Student: An arginine on a helix sits in the middle of this site, on a DUF503 domain-containing protein from a Bacillota bacterium.

The target sequence is: MVVGTLRVTLSLDGAQSLKEKRRIVQSLVQRLHNEFPVSVSEVDDHEVWTRATLGVAYVSNDGRHADRVLAQVVRYLEREREAYVVDYEVEIR

The starting binder, a nanobody, is: QVQLVESGGGLVQVGGSLRLSCVVSGSVDVDDIIGWYRQAPGKRREMVADIDDDDDTYYAGSVKGRFTISRDNAKKTSYLQMNNVKPEDTGVYYCRLMSRRVYWGQGTQVTVSS

Folding the sequences together gives this model.
């Protein structure tokens, strides 16, 4: 059993309030949950409207498969118009 | 260590063509995504195109139909063919490797002139 984790930091340059940020993040989290077999949550920066940090987890029996799933999550986020990927890190345990 | 080296940038006339190359060196034996990003002065870096290890491609709407991304896995090289270039294509083009962490090249300048 392996657990892949992704920590991704997003910049939200279109958000002009915390309410607007929460709408963007909630939409992203729901879409990620719908598109990928992953657990997703905002894990940092909850009170900052210009930035969001998401945590993503995936359980597999194959580390290469976990790497691929998490890479595709980041790739999906790179297409987003309301959020910009600043940095990320993937770990396989 | 992983290094990305871009080449092929330069001056190109409006409506012309240019081909960019990115050579990846180091340990890259992971299912990864190679992409091209660009940045105009005073603007944020934007995604242009990417290609995964199954040759599935994605293009930004502003370049779709004009640019083509490809990769040669044996050479660890990605190519960006830029056709029918426009003034708004001017900027620094960065190669990007999406592994467990992101790796960026140093960038190559593309300037579209009339």
């Amino acid at each position: 059993m392996v657990v892949g984790t992704l920590r991704v930091t997003l910049s939200l340059d279109g958000a002009q309030s915390l309410k607007e940020k929460r709408r963007i993040v909630q939409s992203l989290v729901q879409r990620l949950h719908n598109e990928f077999p992953v657990s997703v949550s905002e894990v940092d920066d909850h009170e900052v409207w210009t930035r969001a940090t998401l945590g993503v987890a995936y359980v597999s029996n194959d580390g290469r498969h976990a790497d691929r799933v998490l890479a595709q999550v980041v790739r999906y986020l790179e297409r987003e118009r309301e959020a910009y990927v600043v940095d990320y890190e993937v770990e396989i345990r | 260590q992983v290094q990305l080296v871009e080449s092929g940038g330069g001056l190109v006339q409006v409506g012309g063509s240019l081909r960019l190359s990115c050579v990846v060196s180091g340990s890259v034996d992971v299912d990864d995504i190679i992409g091209w990003y660009r940045q105009a002065p005073g603007k944020r870096r934007e995604m242009v195109a990417d290609i995964d290890d199954d040759d599935d491609t994605y293009y930004a709407g502003s370049v779709k139909g004009r640019f083509t991304i490809s990769r040669d896995n044996a050479k660890k090289t990605s190519y960006l063919q830029m056709n029918n270039v426009k003034p708004e294509d001017t900027g620094v083009y960065y190669c990007r490797l999406m592994s467990r962490r992101v790796y960026w090249g140093q960038g190559t300048q593309v300037t579209v002139s009339s």

How do they meet?

Tutor: Numbering each chain sequentially, with no antibody scheme, that arginine is the target's R75. The binder surrounds it with I33 from CDR1, D50, D52 and D56 from CDR2, and M98 from CDR3. Nearby on the target are the charged helix residues D67, R68, E78 and R79, and a strand carrying Y88 and V90. All the structures and outcomes we discuss are computed, and none is measured.

Student: In the first trial, how would Y58F/R100Y/R101Y fare against the starting design?

Tutor: Likely far worse. Originally the binder's Y58 rests against the target's R79, and R101 grazes the target's Y88. The binder's R100 forms a salt bridge with D67, lies against V90 and I92, and shares a backbone hydrogen bond with V90. Tyrosine cannot supply that charge, which may matter, but the variant has no reliable predicted placement and the substitutions cannot be judged separately.

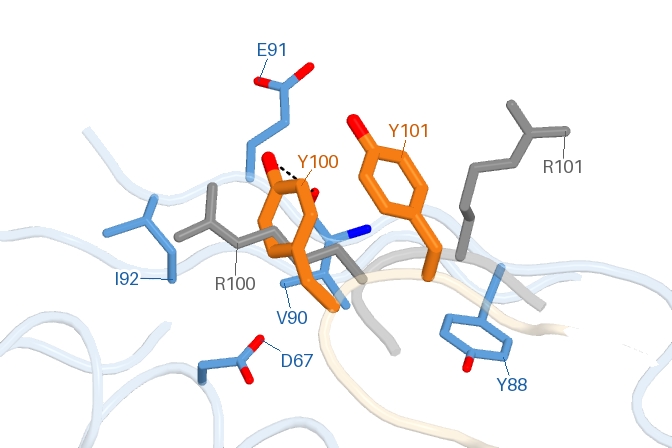
R100Y and R101Y near the target's D67, Y88, V90 and I92, with old side chains gray, new ones orange and target residues blue. The close-ups each come from a single predicted structure, whose polar contacts are dashed; the discussion ignores those that don't recur across predictions.

Student: Would M98L give me a better binder?

Tutor: No, an equivalent one is predicted. The binder's M98 lies on a hydrophobic patch made by the target's V74, Y88 and the stem of R75. Leucine, also nonpolar, keeps these contacts and adds A71, while the binder's D52 loses its salt bridge to R68. The starting design remains the running best.

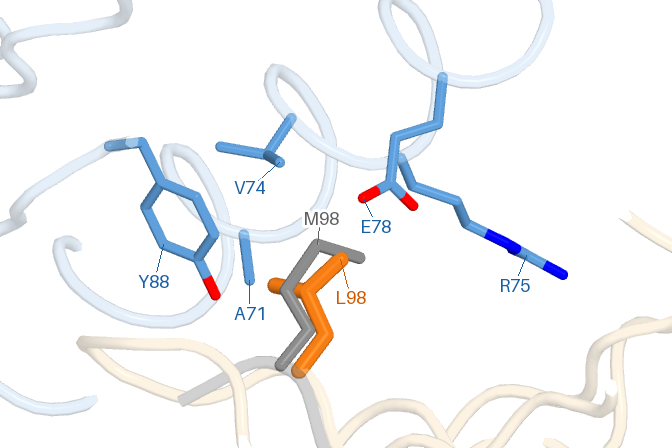
M98L among the target's A71, V74, R75, E78 and Y88.

Student: After D50E, does binding go down?

Tutor: Yes, steeply, according to the prediction. The binder's D50 sits against the target's R75 and pairs with its charge. Glutamate keeps the charge but is a carbon longer, and the variant finds no dependable binding position. I infer that there is little room for the extra length.

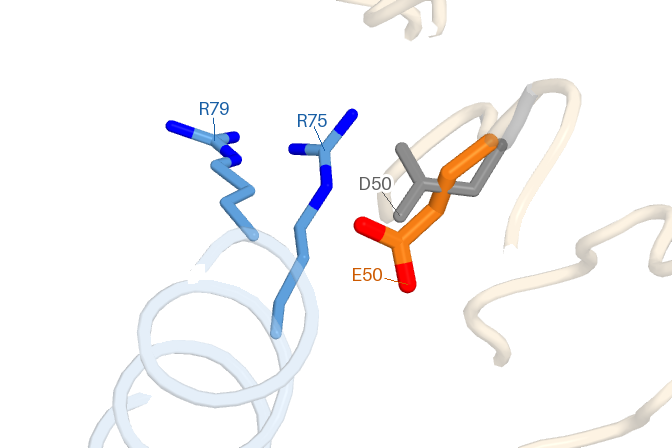
D50E, overlaid on the earlier design's pose, beside the target's R75 and R79.

Student: Would V30D be preferred over the running best?

Tutor: No, the running best is predicted to bind far better. The binder's V30, in CDR1, only brushes the target's D67. With aspartate there, the complex cannot be modelled with confidence, and so faint an original contact doesn't explain so large a drop.

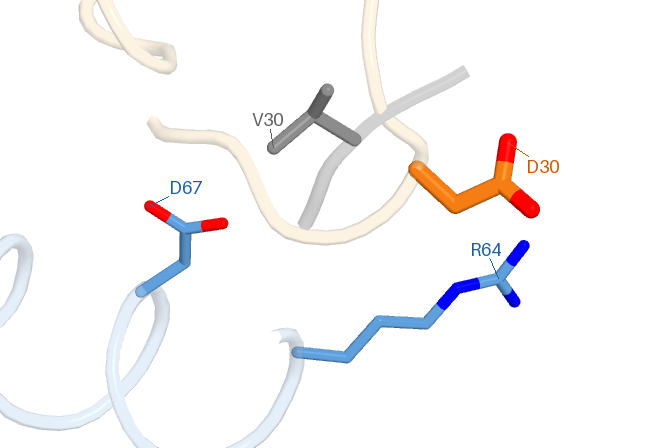
V30D, overlaid on the earlier design's pose, near the target's R64 and D67.

Student: Say whether Y58L raises binding.

Tutor: It doesn't; it lowers predicted binding. In CDR2, leucine still meets the target's R79 and also reaches R75, while the binder's D52 loses its bridge to R68. A flat aromatic ring may suit the arginine better than a branched aliphatic chain does.

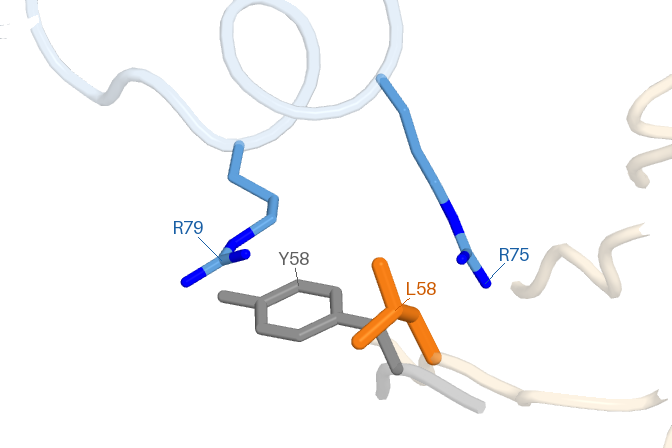
Y58L beside the target's R75 and R79.

Student: What verdict would you give I51Y/Y58R/R100M?

Tutor: Strongly unfavourable; predicted binding falls a long way. The binder's I51 only skims the target's R75. Arginine at 58 would put a positive charge by the target's R79, and methionine at 100 cannot pair with D67. Any of the three could contribute, and there is no trustworthy arrangement to inspect.

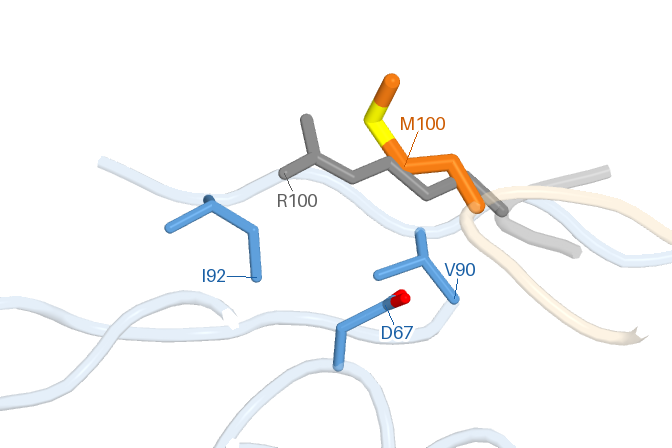
R100M near the target's D67, V90 and I92.

Student: How would R100G by itself fare against the running best?

Tutor: Likely worse. Glycine hardly reaches the target's D67, and the salt bridge and the contacts with V90 and I92 vanish. The binder's S99 also loses its hydrogen bond to Y88, and M98 shifts from R75 toward A71. A new bridge from the binder's D31 to R64 evidently doesn't compensate. This suggests that R100 helps fasten CDR3 to both helix and strand.

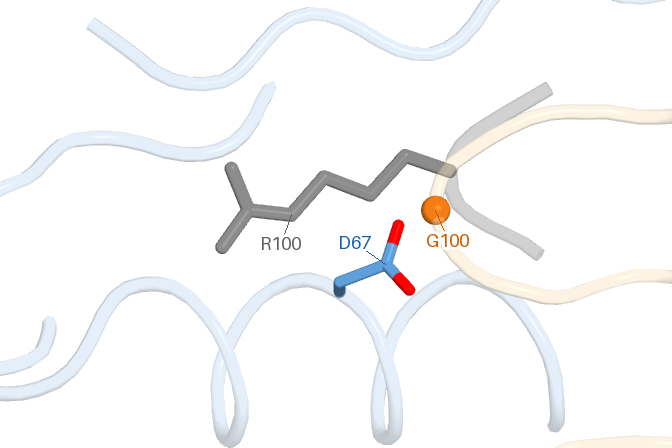
R100G near the target's D67, with the old binder overlaid on the new pose.

Student: Would D29S/V30D/V102R give me a better binder?

Tutor: Yes, a better one is predicted, and it becomes the running best. The binder's V102 simply leans on the target's Y88. Arginine keeps that contact, forms a salt bridge with E78 and hydrogen bonds to the backbone of V85 and V86. Neither S29 nor D30 holds a lasting contact. Elsewhere, the binder's D31 gains a bridge to R64, D52 loses its bridge to R68, and D50 comes near the like-charged E78. R102 is a plausible source of the gain, though it isn't isolated. Notice that V30D, so damaging alone, is tolerated in this company.

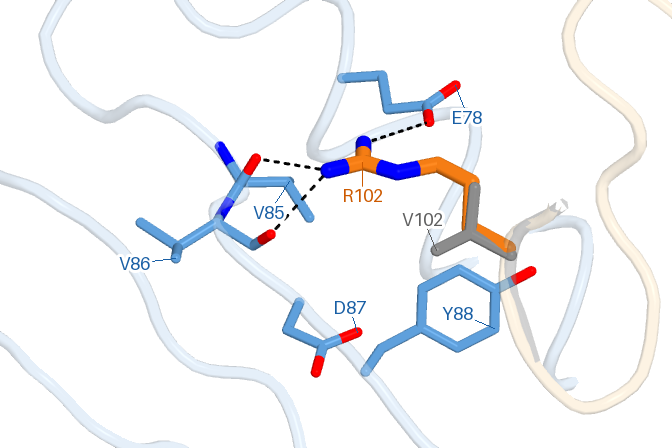
V102R beside the target's E78, V85, V86 and Y88.

Student: After D54N/Y58K/R102A, does binding go down?

Tutor: No, it is predicted to stay level, so the running best stands. The binder's N54 gives up the bridge to the target's R68, K58 lies along R75 and R79, and A102 retains only Y88. Meanwhile the binder's D50 is no longer close to E78, and its framework R44 gains a hydrogen bond to S11. Gains may offset losses, but the result cautions against calling R102 essential.

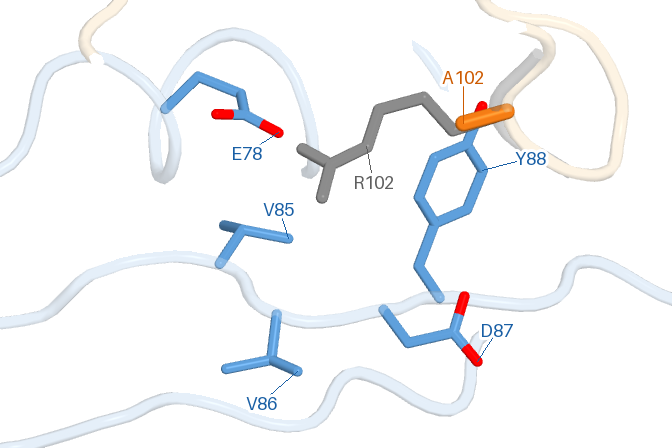
R102A beside the target's E78, V85, V86 and Y88.

Student: Would D52V/R96D/R100G be preferred over the running best?

Tutor: No, the running best is expected to bind far better. Valine at the binder's 52 loses the hydrogen bond to the target's Q72 and the bridge to R75. Aspartate at 96 reverses the charge that paired with E78 and drops out of contact. G100 has only a backbone hydrogen bond to D67. Removing charge partners across the site probably adds up, though only R100G has been seen alone.

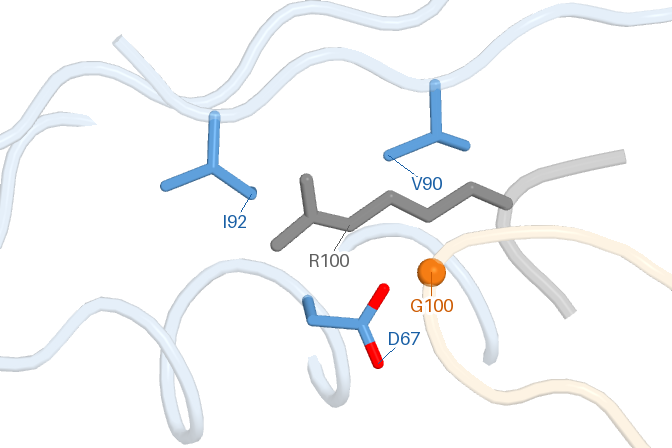
R100G near the target's D67, V90 and I92.

Student: Say whether M98L raises binding on the present running best.

Tutor: It does in the prediction, and it is carried forward. Leucine gives up the target's A71 but stays against V74, R75, E78 and Y88, and the binder's R101 gains a salt bridge to E89. Perhaps leucine seats this version of CDR3 better along the strand. The same substitution was neutral earlier, so its value seems to depend on the rest of the binder.

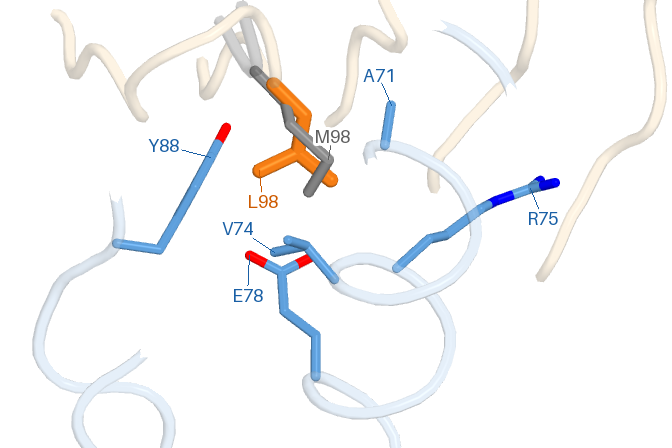
M98L among the target's A71, V74, R75, E78 and Y88.

Student: What verdict would you give D53S/S99G/R100K?

Tutor: Strongly unfavourable; modelled binding drops sharply. The binder's S53 loses the bridge to the target's R68, while G99 preserves the backbone hydrogen bond to Y88. K100 still pairs with D67 but lets go of V90 and I92. The binder's L98 also leaves V74, and D52 leaves Q72, although new bridges form to R68 and R79. Charge alone may be insufficient at 100, but the other substitutions could share the blame.

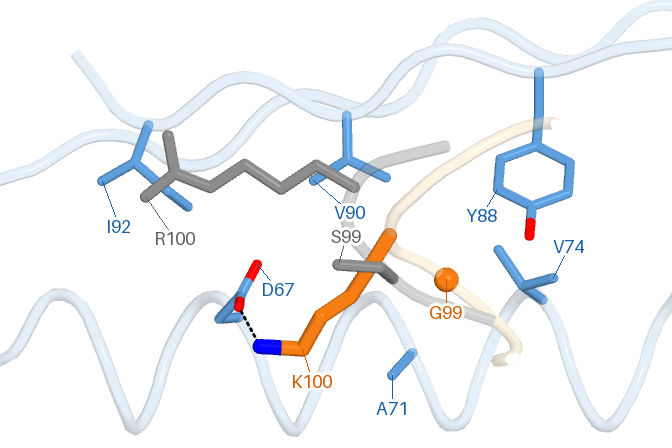
R100K and S99G near the target's D67, V74, Y88, V90 and I92.

Student: How would I51L/L98F fare against the running best?

Tutor: Likely far worse. The binder's L51, like isoleucine, only skims the target's R75. F98 keeps V74 and R75 but loses E78 and Y88. The binder's R102 loses a backbone hydrogen bond to Y88 and D54 its bridge to R68, despite new polar contacts elsewhere. I suspect the ring's bulk, though this pair cannot establish that.

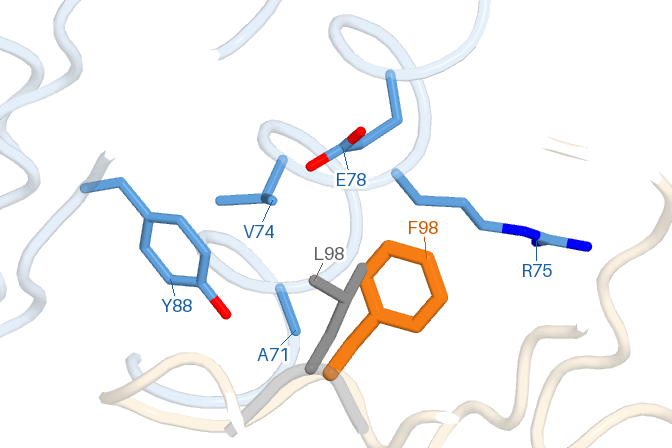
L98F among the target's V74, R75, E78 and Y88.

Student: Would D31G/D54L give me a better binder?

Tutor: Yes, the prediction is a better binder, and this is the new running best. Both substitutions remove a salt bridge: the binder's D31 with the target's R64, and D54 with R68. G31 lightly touches R68 and A71, and L54 has no persistent partner. However, the binder's D30 takes over the bridge to R64, and S29 settles against D67. Glycine's flexibility may let CDR1 rearrange, or thinning the crowded aspartates may help; neither substitution is tested alone.

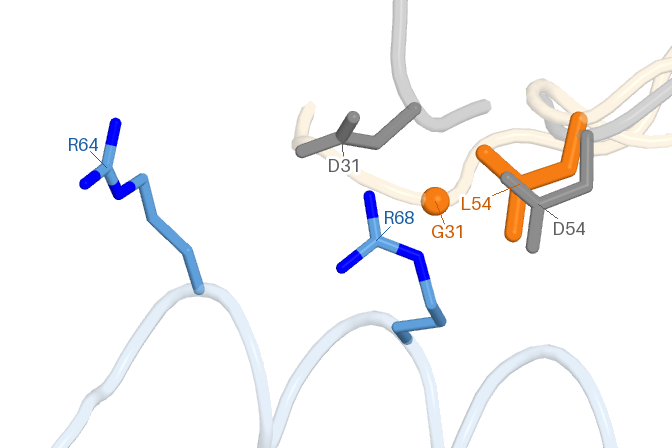
D31G and D54L near the target's R64 and R68.

Student: After R96Y, does binding go down?

Tutor: Yes, it is predicted to go down. The binder's R96, in CDR3, forms a salt bridge with the target's E78, whereas tyrosine finds no stable contact. The binder's S29 and R100 also sit less snugly at D67. The lost charge pair is the simplest explanation.

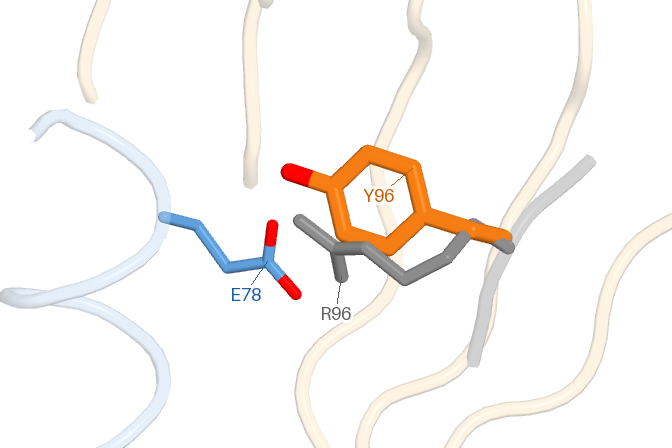
R96Y near the target's E78.

Student: Would L98F alone be preferred over the running best?

Tutor: No, the running best is predicted to bind far better. Phenylalanine touches the target's V74, R75 and E78 but again loses Y88. The binder's R102 loses its bridge to E78, and S29 and R100 loosen against D67. With the substitution isolated, it seems that this patch accepts leucine or methionine, while a rigid ring displaces the surrounding loop.

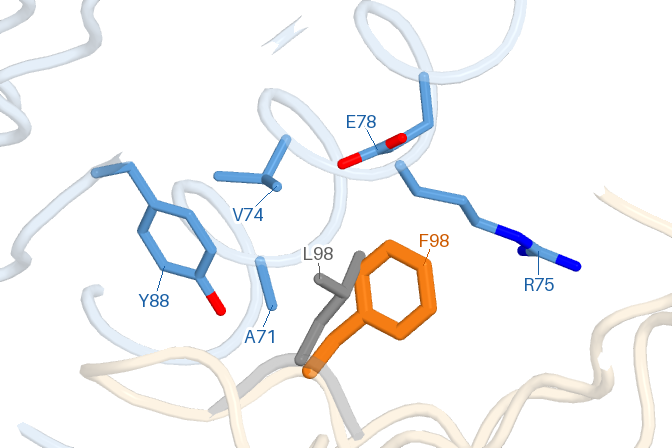
L98F among the target's V74, R75, E78 and Y88.

Student: Say whether R96K raises binding.

Tutor: It doesn't; it lowers computed binding. Lysine keeps the salt bridge to the target's E78, but the binder's L98 no longer rests against that glutamate. Arginine's broad, flat tip may hold E78 in a way that lysine's small amine cannot, although the contacts only hint at this.

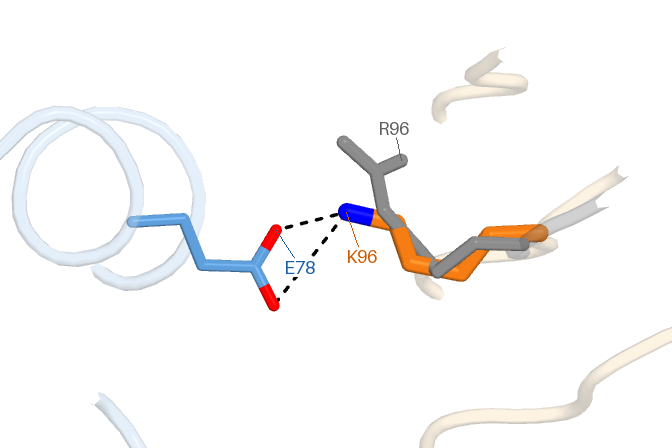
R96K near the target's E78.

Student: Which design is best overall?

Tutor: The one carrying D29S/V30D/D31G/D54L/M98L/V102R. It is predicted to bind far better than the start, with a confidently modelled interface.

Its sequence is: QVQLVESGGGLVQVGGSLRLSCVVSGSVSDGDIIGWYRQAPGKRREMVADIDDLDDTYYAGSVKGRFTISRDNAKKTSYLQMNNVKPEDTGVYYCRLLSRRRYWGQGTQVTVSS

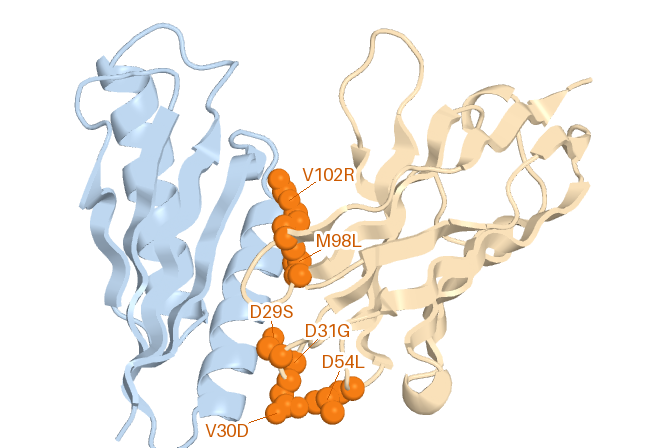
The whole final complex, with the target pale blue, the binder pale orange and side chains that differ from the start as orange spheres.

Student: So what does this target want from a binder?

Tutor: The predictions favor acidic side chains facing its helical arginines: the binder's D50, D52 and D56 around R75, D53 at R68, and D30 at R64. Not every aspartate is needed, since those at 31 and 54 can go together. Tyrosine at the binder's 58 suits the target's R79.

In CDR3 they favor arginine at 96 for the target's E78, and at 100 for D67 and the strand at V90 and I92. The binder's R101 and R102 add contacts with E89, E78 and the strand backbone, though their separate worth is less certain. Position 98 wants a medium-sized aliphatic side chain, preferably leucine, against the target's V74, R75 and Y88.

They argue against phenylalanine at 98, glutamate at 50, leucine at 58, and giving up arginine at 96 or 100. Keeping the charge does not guarantee keeping the fit, and substitutions at 30 and 98 need judging alongside the rest of the binder.